Biochemist: The target is the Mob protein from Agrobacterium, possibly just one domain of it, and the design is a 65-residue minibinder.

Target sequence: MHDTFTSIAVTSIKGRNTSFIFEEARRDFAACLHVEAPRPPVVVYGVDIDRVEAMHDAAAADARTVPKGGKERRVRQDQHTLMTVVASHPLTMEEVAADPAKRAEAERWEAMTVDWLRGLYGEGLVSVVRHEDESRWHVHAYILPRDREMKAACLHPGLVAKAEIIAAGRGGTRGPPRRSGENRRGRA

Starting binder: QSRLTITVRATVETDEGPDPLGDELAALLERNDPADEARIAELMDLLLEKYDTVTPIFGFRTTYQ

Folding the sequences together gives this model.
Amino acid sequence: MHDTFTSIAVTSIKGRNTSFIFEEARRDFAACLHVEAPRPPVVVYGVDIDRVEAMHDAAAADARTVPKGGKERRVRQDQHTLMTVVASHPLTMEEVAADPAKRAEAERWEAMTVDWLRGLYGEGLVSVVRHEDESRWHVHAYILPRDREMKAACLHPGLVAKAEIIAAGRGGTRGPPRRSGENRRGRA
Amino acid sequence: QSRLTITVRATVETDEGPDPLGDELAALLERNDPADEARIAELMDLLLEKYDTVTPIFGFRTTYQ
Repeated sequence: MHDTFTSIAVTSIKGRNTSFIFEEARRDFAACLHVEAPRPPVVVYGVDIDRVEAMHDAAAADARTVPKGGKERRVRQDQHTLMTVVASHPLTMEEVAADPAKRAEAERWEAMTVDWLRGLYGEGLVSVVRHEDESRWHVHAYILPRDREMKAACLHPGLVAKAEIIAAGRGGTRGPPRRSGENRRGRA
Repeated sequence: QSRLTITVRATVETDEGPDPLGDELAALLERNDPADEARIAELMDLLLEKYDTVTPIFGFRTTYQ
């Protein structure tokens, strides 16, 4: 019998708040005073944080809303234009350092989690990083909406419910859609 | 014969603490019923109009036997 517990937090970020998100992710000194011994993030998929910020700012500058019967408008700074996902494994960085088998487990989980996120968000997923200066093995993912309005709120609920397929260890062969229409077997 | 058991627990946090709409959203996310997709989207839109951040947090427990 094999049990795995994963915590997934999915947050939409307003455009006016994104600079702080990226400053904290880079471990810029003034933005990460809560971290005792900050370390640079490790890129595990996609681009580094500086590139994510550049891509976000360029896309947000180009994004437009089209109100019903109205003219095109620039997106407002209070629109949610970035989505972040924090995925956490129950193992601590200390446990991983002490035991190579636990490190292999965390790395396998990380690869499966990246595959799950790629299936959900496709080209919208631009980066996944790991912070090694906090207690648990965890990754932060950055998703840029691909629609003309760059609306992060439309990426949110329901998509995470499909995570159950990836968390079951079946990633890497298909995307994360449900494997069947019969949900009863998953509850036995 | 192998069986896969998946358990989803959900909470919804906002930047200003709990909200009854967030509690309803969490309950719907836990049920994972496709019939609720429209209500889930509506609740998310309402919460994002009210708060700077809305964060569904999911816990998954996978048991492979």

Where do they meet?

Structural biologist: The binder's third strand pairs with the target's N-terminal strand, while its second helix rests against target H80, A153, H156 and P157. All structures and binding changes here are computed, not measured.

Biochemist: Each mutant is built on the best binder so far, the incumbent. Take D52->N, R61->V and Y64->F. Loop residue D52 forms salt bridges with target K14 and R16. In the third strand, R61 pairs with target D3, and Y64's backbone with target H2. Do these mutations favour binding or disfavour it?

Structural biologist: They strongly disfavour it, by prediction. No reliable binding arrangement emerges, so contacts cannot say why.

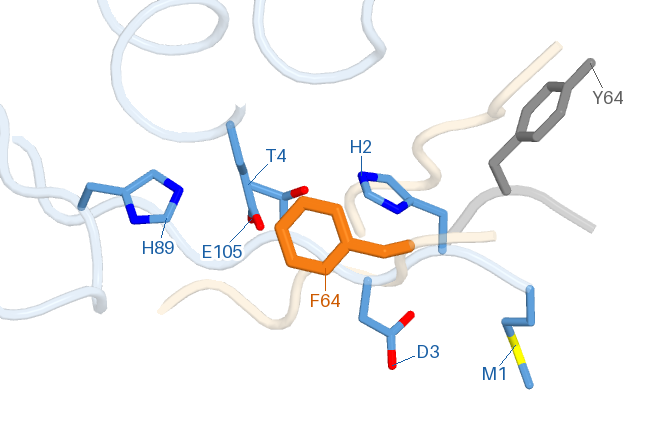
Y64->F overlaid on the earlier pose near target H2, H89 and E105, with the old side chain gray, the new orange and target residues blue. Each close-up shows one of several predicted models, with close polar atoms joined by dashes; the text follows the consensus of the predictions, so the two can differ.

Biochemist: Gain, loss or no change from L4->E, E49->D and P56->V? First-strand L4 grazes target A168, second-helix E49 has no steady partner, and third-strand P56 pairs with target V10's backbone.

Structural biologist: A predicted gain, making this the incumbent. E4 forms a salt bridge with target R170, V56 adds contact with target L155, and a shift pairs binder V54 with target S12. Valine probably suits a strand better than proline, though its contribution isn't isolated.

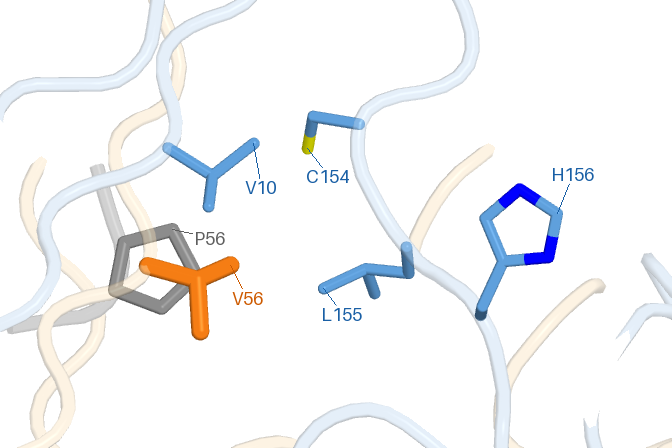
P56->V beside target V10 and L155.

Biochemist: Sum up E37->S, F60->Y and R61->K. Second-helix E37 brushes target P157, strand residue F60 lies against target I8, A163, E164 and A167, and R61 bridges to target D3.

Structural biologist: A steep predicted decline. K61 keeps the salt bridge, S37 has no steady partner, and Y60 loses target E164 and A167 as the pose shifts. A hydroxyl may fit that largely nonpolar patch poorly.

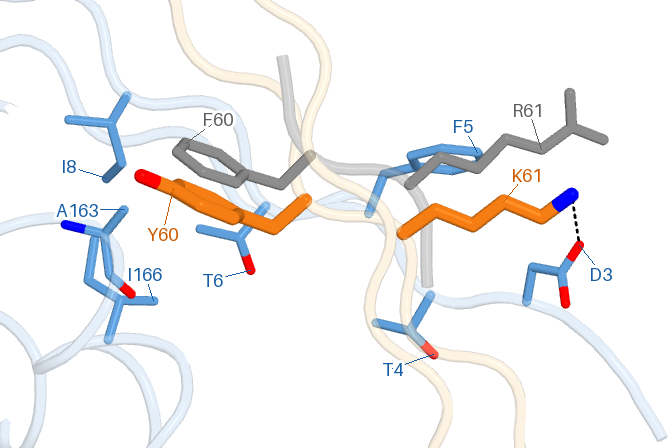
F60->Y and R61->K with target D3, F5, I8 and A163.

Biochemist: In the second helix, P34 has no steady contact and I40 skims target L155. Strand residue T53 lightly meets target T11 to I13 and H80. Do P34->F, I40->L and T53->A help or hurt?

Structural biologist: They hurt predicted binding greatly. F34 reaches target G158, A161 and K162, and L40 meets target H156, but the binder shifts off target L155. A53 remains peripheral and may support the strand less well.

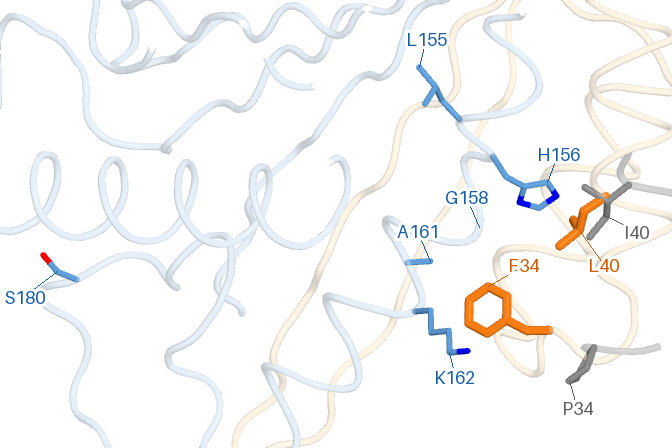
P34->F and I40->L near target H156, G158, A161 and K162.

Biochemist: Gain or loss from I40->Y, D52->H and I57->M? I40 still skims target L155, D52 has its salt bridges and a backbone hydrogen bond with target H80, and strand residue I57 touches target A9.

Structural biologist: A computed gain, and the new incumbent. H52 pairs with target K14's backbone, hydrogen-bonds to N17's and rests against F20. Y40 covers target P157 to L159, bonding to P157's backbone, while M57 keeps target A9. The pose shifts, and the rings' added contact plausibly outweighs the lost salt bridges.

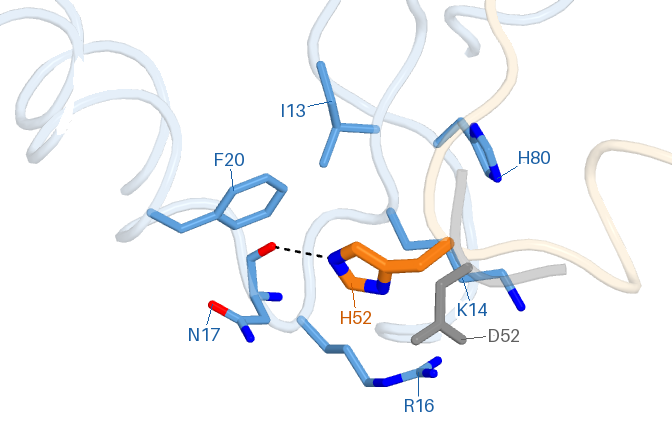
D52->H among target K14, R16, N17 and F20.

Biochemist: Describe Y51->L, V56->N and T63->L. Loop residue Y51 has a backbone hydrogen bond with target H80, V56 pairs with target V10, and strand residue T63 touches target M1 and bonds to D3.

Structural biologist: Decline, says the prediction. The binder docks differently, with N56 against target I165 and neither leucine engaged. Asparagine's weak preference for strands may undermine the pairing.

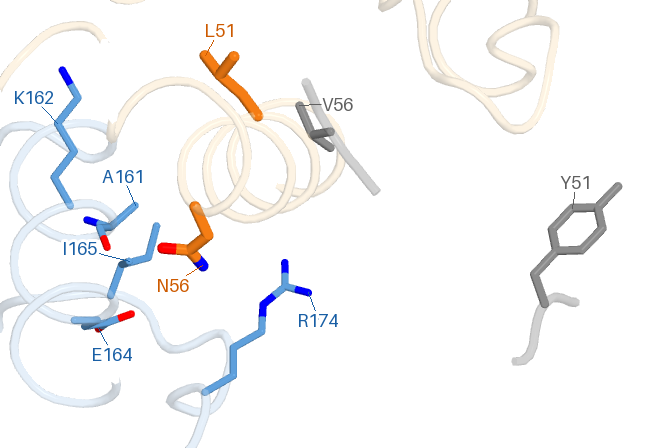
V56->N and Y51->L, with the old binder overlaid on the new pose, near target K162, E164 and I165.

Biochemist: Do A41->S, T53->N and M57->E favour binding? Second-helix A41 has no steady partner, T53 now touches target I13, and M57 meets target A9.

Structural biologist: They heavily disfavour it in the model. S41 stays unengaged, N53 loses target I13, and binder L48 releases target H80. E57 puts a charge against the target's nonpolar A9, which is probably costly.

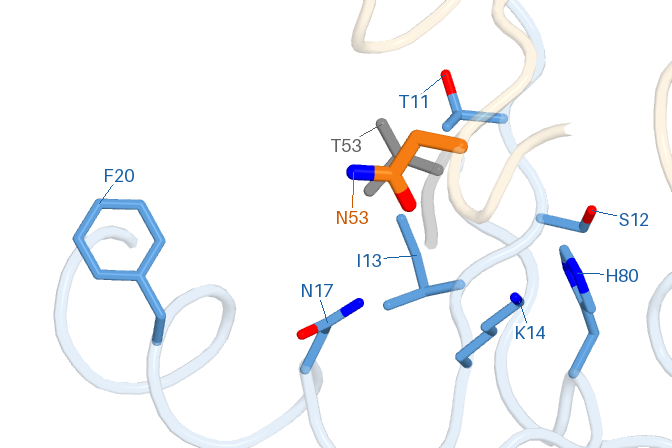
T53->N beside target T11, S12, I13 and K14.

Biochemist: E4 now only grazes target R170, V54 pairs with target S12, and F60 contacts target T6, I8 and G169. Gain, loss or no change from E4->W, V54->N and F60->L?

Structural biologist: A large predicted loss. W4 and L60 both reach target W116, and N54 stays paired, but the shifted binder gives up contacts with target I166 and K162. The new contacts apparently cannot compensate.

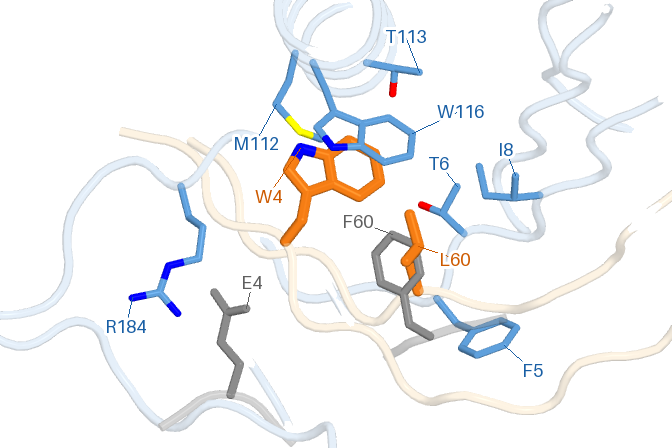
F60->L and E4->W with target T6, I8, M112 and W116.

Biochemist: What is the consequence of E30->D, F58->Y and T62->V? First-helix E30 brushes target K162. In the paired strand, F58 nestles against target I8, P157 and I165, and T62 touches target R170.

Structural biologist: Essentially none is predicted, so the incumbent stays. Y58 keeps target P157 and I165, and V62 loses target R170 but remains paired. Preserving the ring and backbone bonds may be enough.

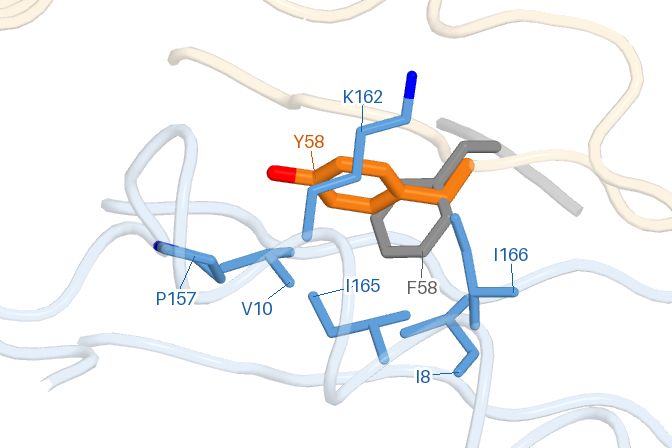
F58->Y among target I8, P157 and I165.

Biochemist: Do L28->W, K50->Q and F58->Q favour binding or disfavour it? Helical L28 and K50 skim target L159 and K14 respectively, and F58 occupies that nonpolar patch.

Structural biologist: They sharply disfavour modelled binding. W28 and Q50 remain marginal. Q58 holds its backbone pairing but loses the ring's contacts, suggesting that a flexible polar side chain fills the patch poorly.

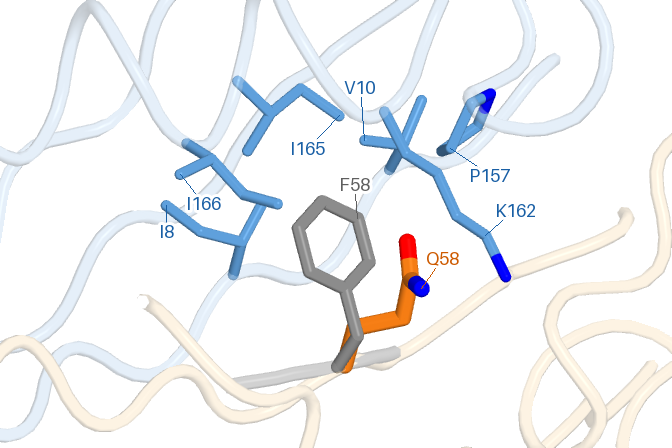
F58->Q near target I8, P157 and I165.

Biochemist: Gain or loss from E4->D, E30->L and F58->A? The glutamates just reach target R170 and K162 respectively, and F58 sits as before.

Structural biologist: A computed loss. D4 and L30 have no steady partners, A58 retains only backbone pairing, and the binder shifts away from target K162 and I166. Alanine is probably too small to replace the ring.

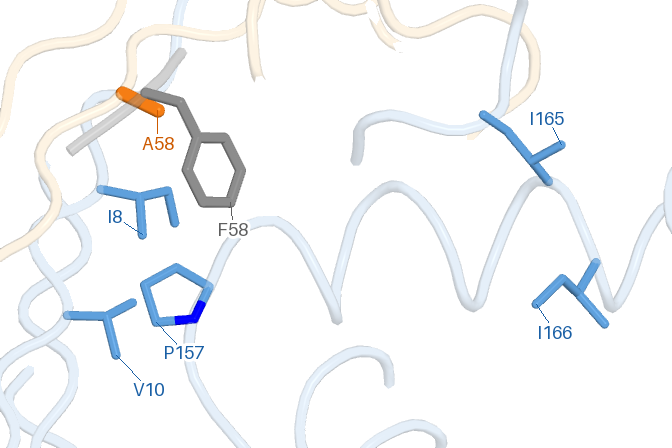
F58->A near target I8, P157, I165 and I166.

Biochemist: A verdict on E4->D, V8->D and G59->D? E4 grazes target R170, loop residue V8 leans on target I166, and strand residue G59 scarcely meets target F5 to S7.

Structural biologist: Improvement, as predicted, and it becomes the incumbent. D59 hydrogen-bonds to target S7, and binder T62 gains target T6 and M112. D8 loses its contact and D4 sits near the like-charged target D3, so replacing the flexible glycine seems the likeliest benefit, though it isn't tested alone.

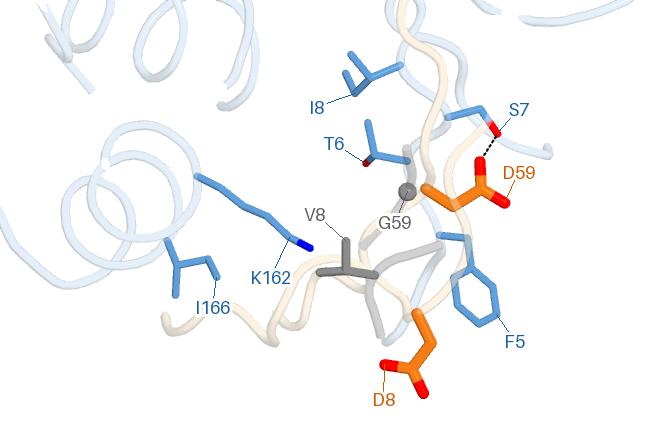
G59->D and V8->D with target F5, S7 and I166.

Biochemist: Do D36->W, T53->H and T63->K help or hurt? Second-helix D36 brushes target L159, T53 rests on target I13, and T63 on target M1.

Structural biologist: They hurt predicted binding badly. The model settles on no dependable pose, leaving the cause open. Losing strand-favouring threonines is one possibility.

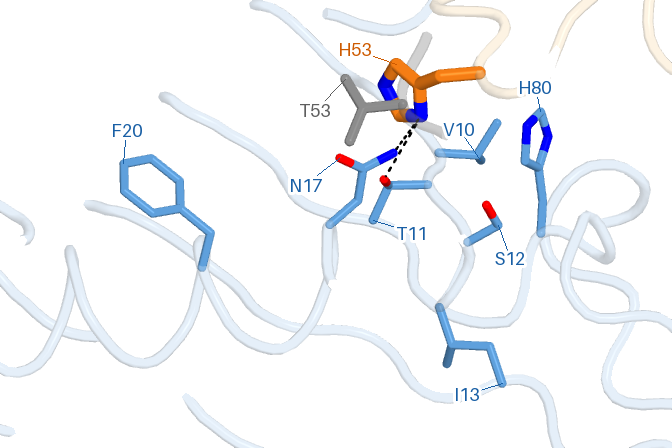
T53->H near target T11, I13 and F20.

Biochemist: E37 now contacts target L159, Y40 covers target P157 and G158, and V54 pairs with target S12. Gain, loss or no change from E37->D, Y40->I and V54->I?

Structural biologist: A large computed loss, despite salt bridges from D37 to target K162 and R178. I54 stays paired in the shifted pose, but I40 hardly reaches target G158. That loop may need a broad ring against it.

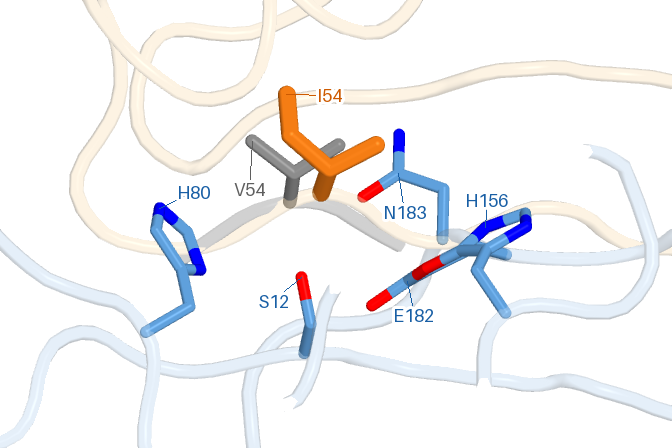
V54->I beside target S12, H80 and H156.

Biochemist: Sum up Y40->F, L48->A and D59->N. Y40 hydrogen-bonds to target P157's backbone, second-helix L48 touches target H80, A153 and H156, and D59 bonds to target S7.

Structural biologist: Little predicted change, and the incumbent stands. F40 covers the loop without the hydrogen bond, A48 keeps only target H80, and N59 still bonds to target S7. Neither the hydroxyl at 40 nor the charge at 59 appears essential.

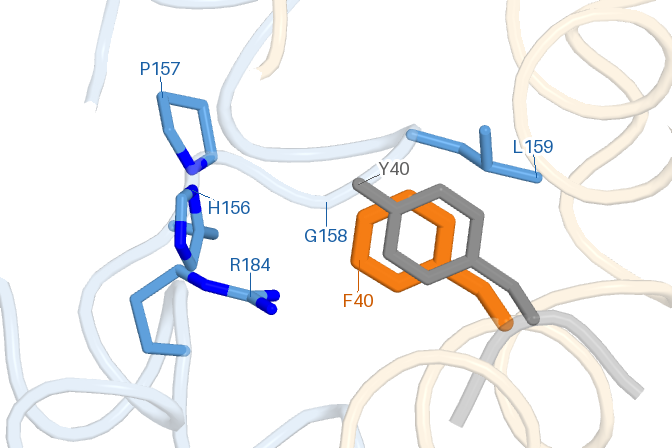
Y40->F against target P157, G158 and L159.

Biochemist: Do Q1->L, T53->Y and T55->L favour binding? Terminal Q1 skims target R170, T53 meets target I13, and strand residue T55 touches target A9 and hydrogen-bonds to T11.

Structural biologist: They are predicted to disfavour it strongly. L1 is unengaged, Y53 moves to target T11, and L55 loses the hydrogen bond. Binder D49, Y51 and H52 lose hydrogen bonds too, so the added bulk may disturb the approach to the strand.

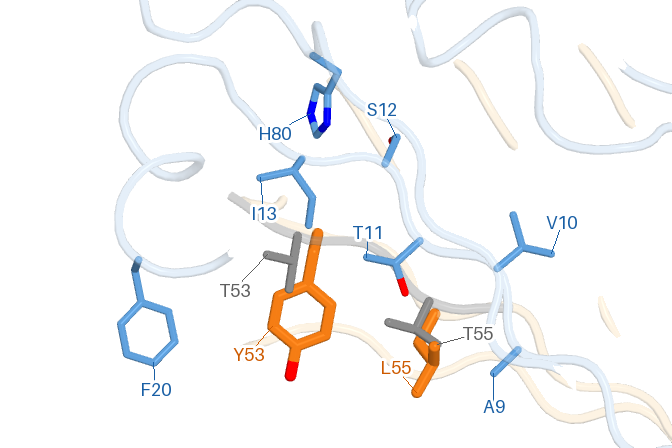
T53->Y and T55->L along target A9, T11 and I13.

Biochemist: Gain or loss from E37->A, H52->D and Y64->E? E37 touches target L159, and H52 target K14, N17 and F20. Y64 lies among target H2, R108, W109 and M112 and bonds to E105.

Structural biologist: A predicted loss. A37 only grazes its partner, D52 regains salt bridges but loses target F20, and E64 keeps just its backbone pairing. Removing the rings probably costs more than the charge pairs return.

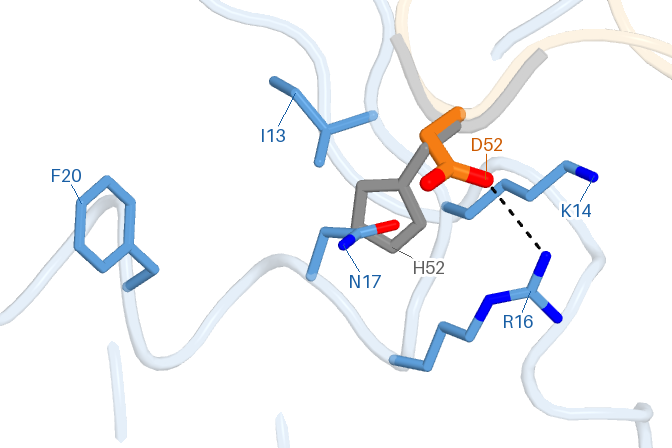
H52->D among target K14, R16, N17 and F20.

Biochemist: Which design comes out best?

Structural biologist: The incumbent carrying L4->D (by way of glutamate), V8->D, I40->Y, E49->D, D52->H, P56->V, I57->M and G59->D. Its predicted binding is far better than the starting binder's, and its interface is modelled with confidence.

Final binder: QSRDTITDRATVETDEGPDPLGDELAALLERNDPADEARYAELMDLLLDKYHTVTVMFDFRTTYQ

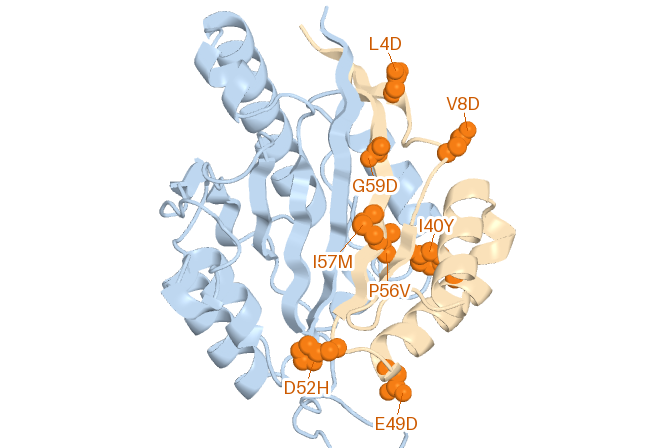
The whole final complex, with the target pale blue, the binder pale orange and side chains that differ from the start as orange spheres.

Biochemist: So what does this target want from a binder?

Structural biologist: The predictions favour continuous backbone pairing from binder 52 to 64, running along target K14 to H2. Since the mutations come in groups, side-chain preferences are inferences. Rings appear to carry the interface: histidine at 52 against target N17 and F20, phenylalanine or tyrosine at 40 and 58 around target P157, phenylalanine at 60 on target I8 and W116, and tyrosine at 64 by target E105 and W109.

Between them, the predictions favour valine at 54 and 56, threonine at 53, 55 and 63, aspartate or asparagine at 59 for target S7, and arginine at 61 facing target D3. They argue against stripping those rings, putting charge against target A9, replacing the binder's T53, or trading close nonpolar contact for extra salt bridges.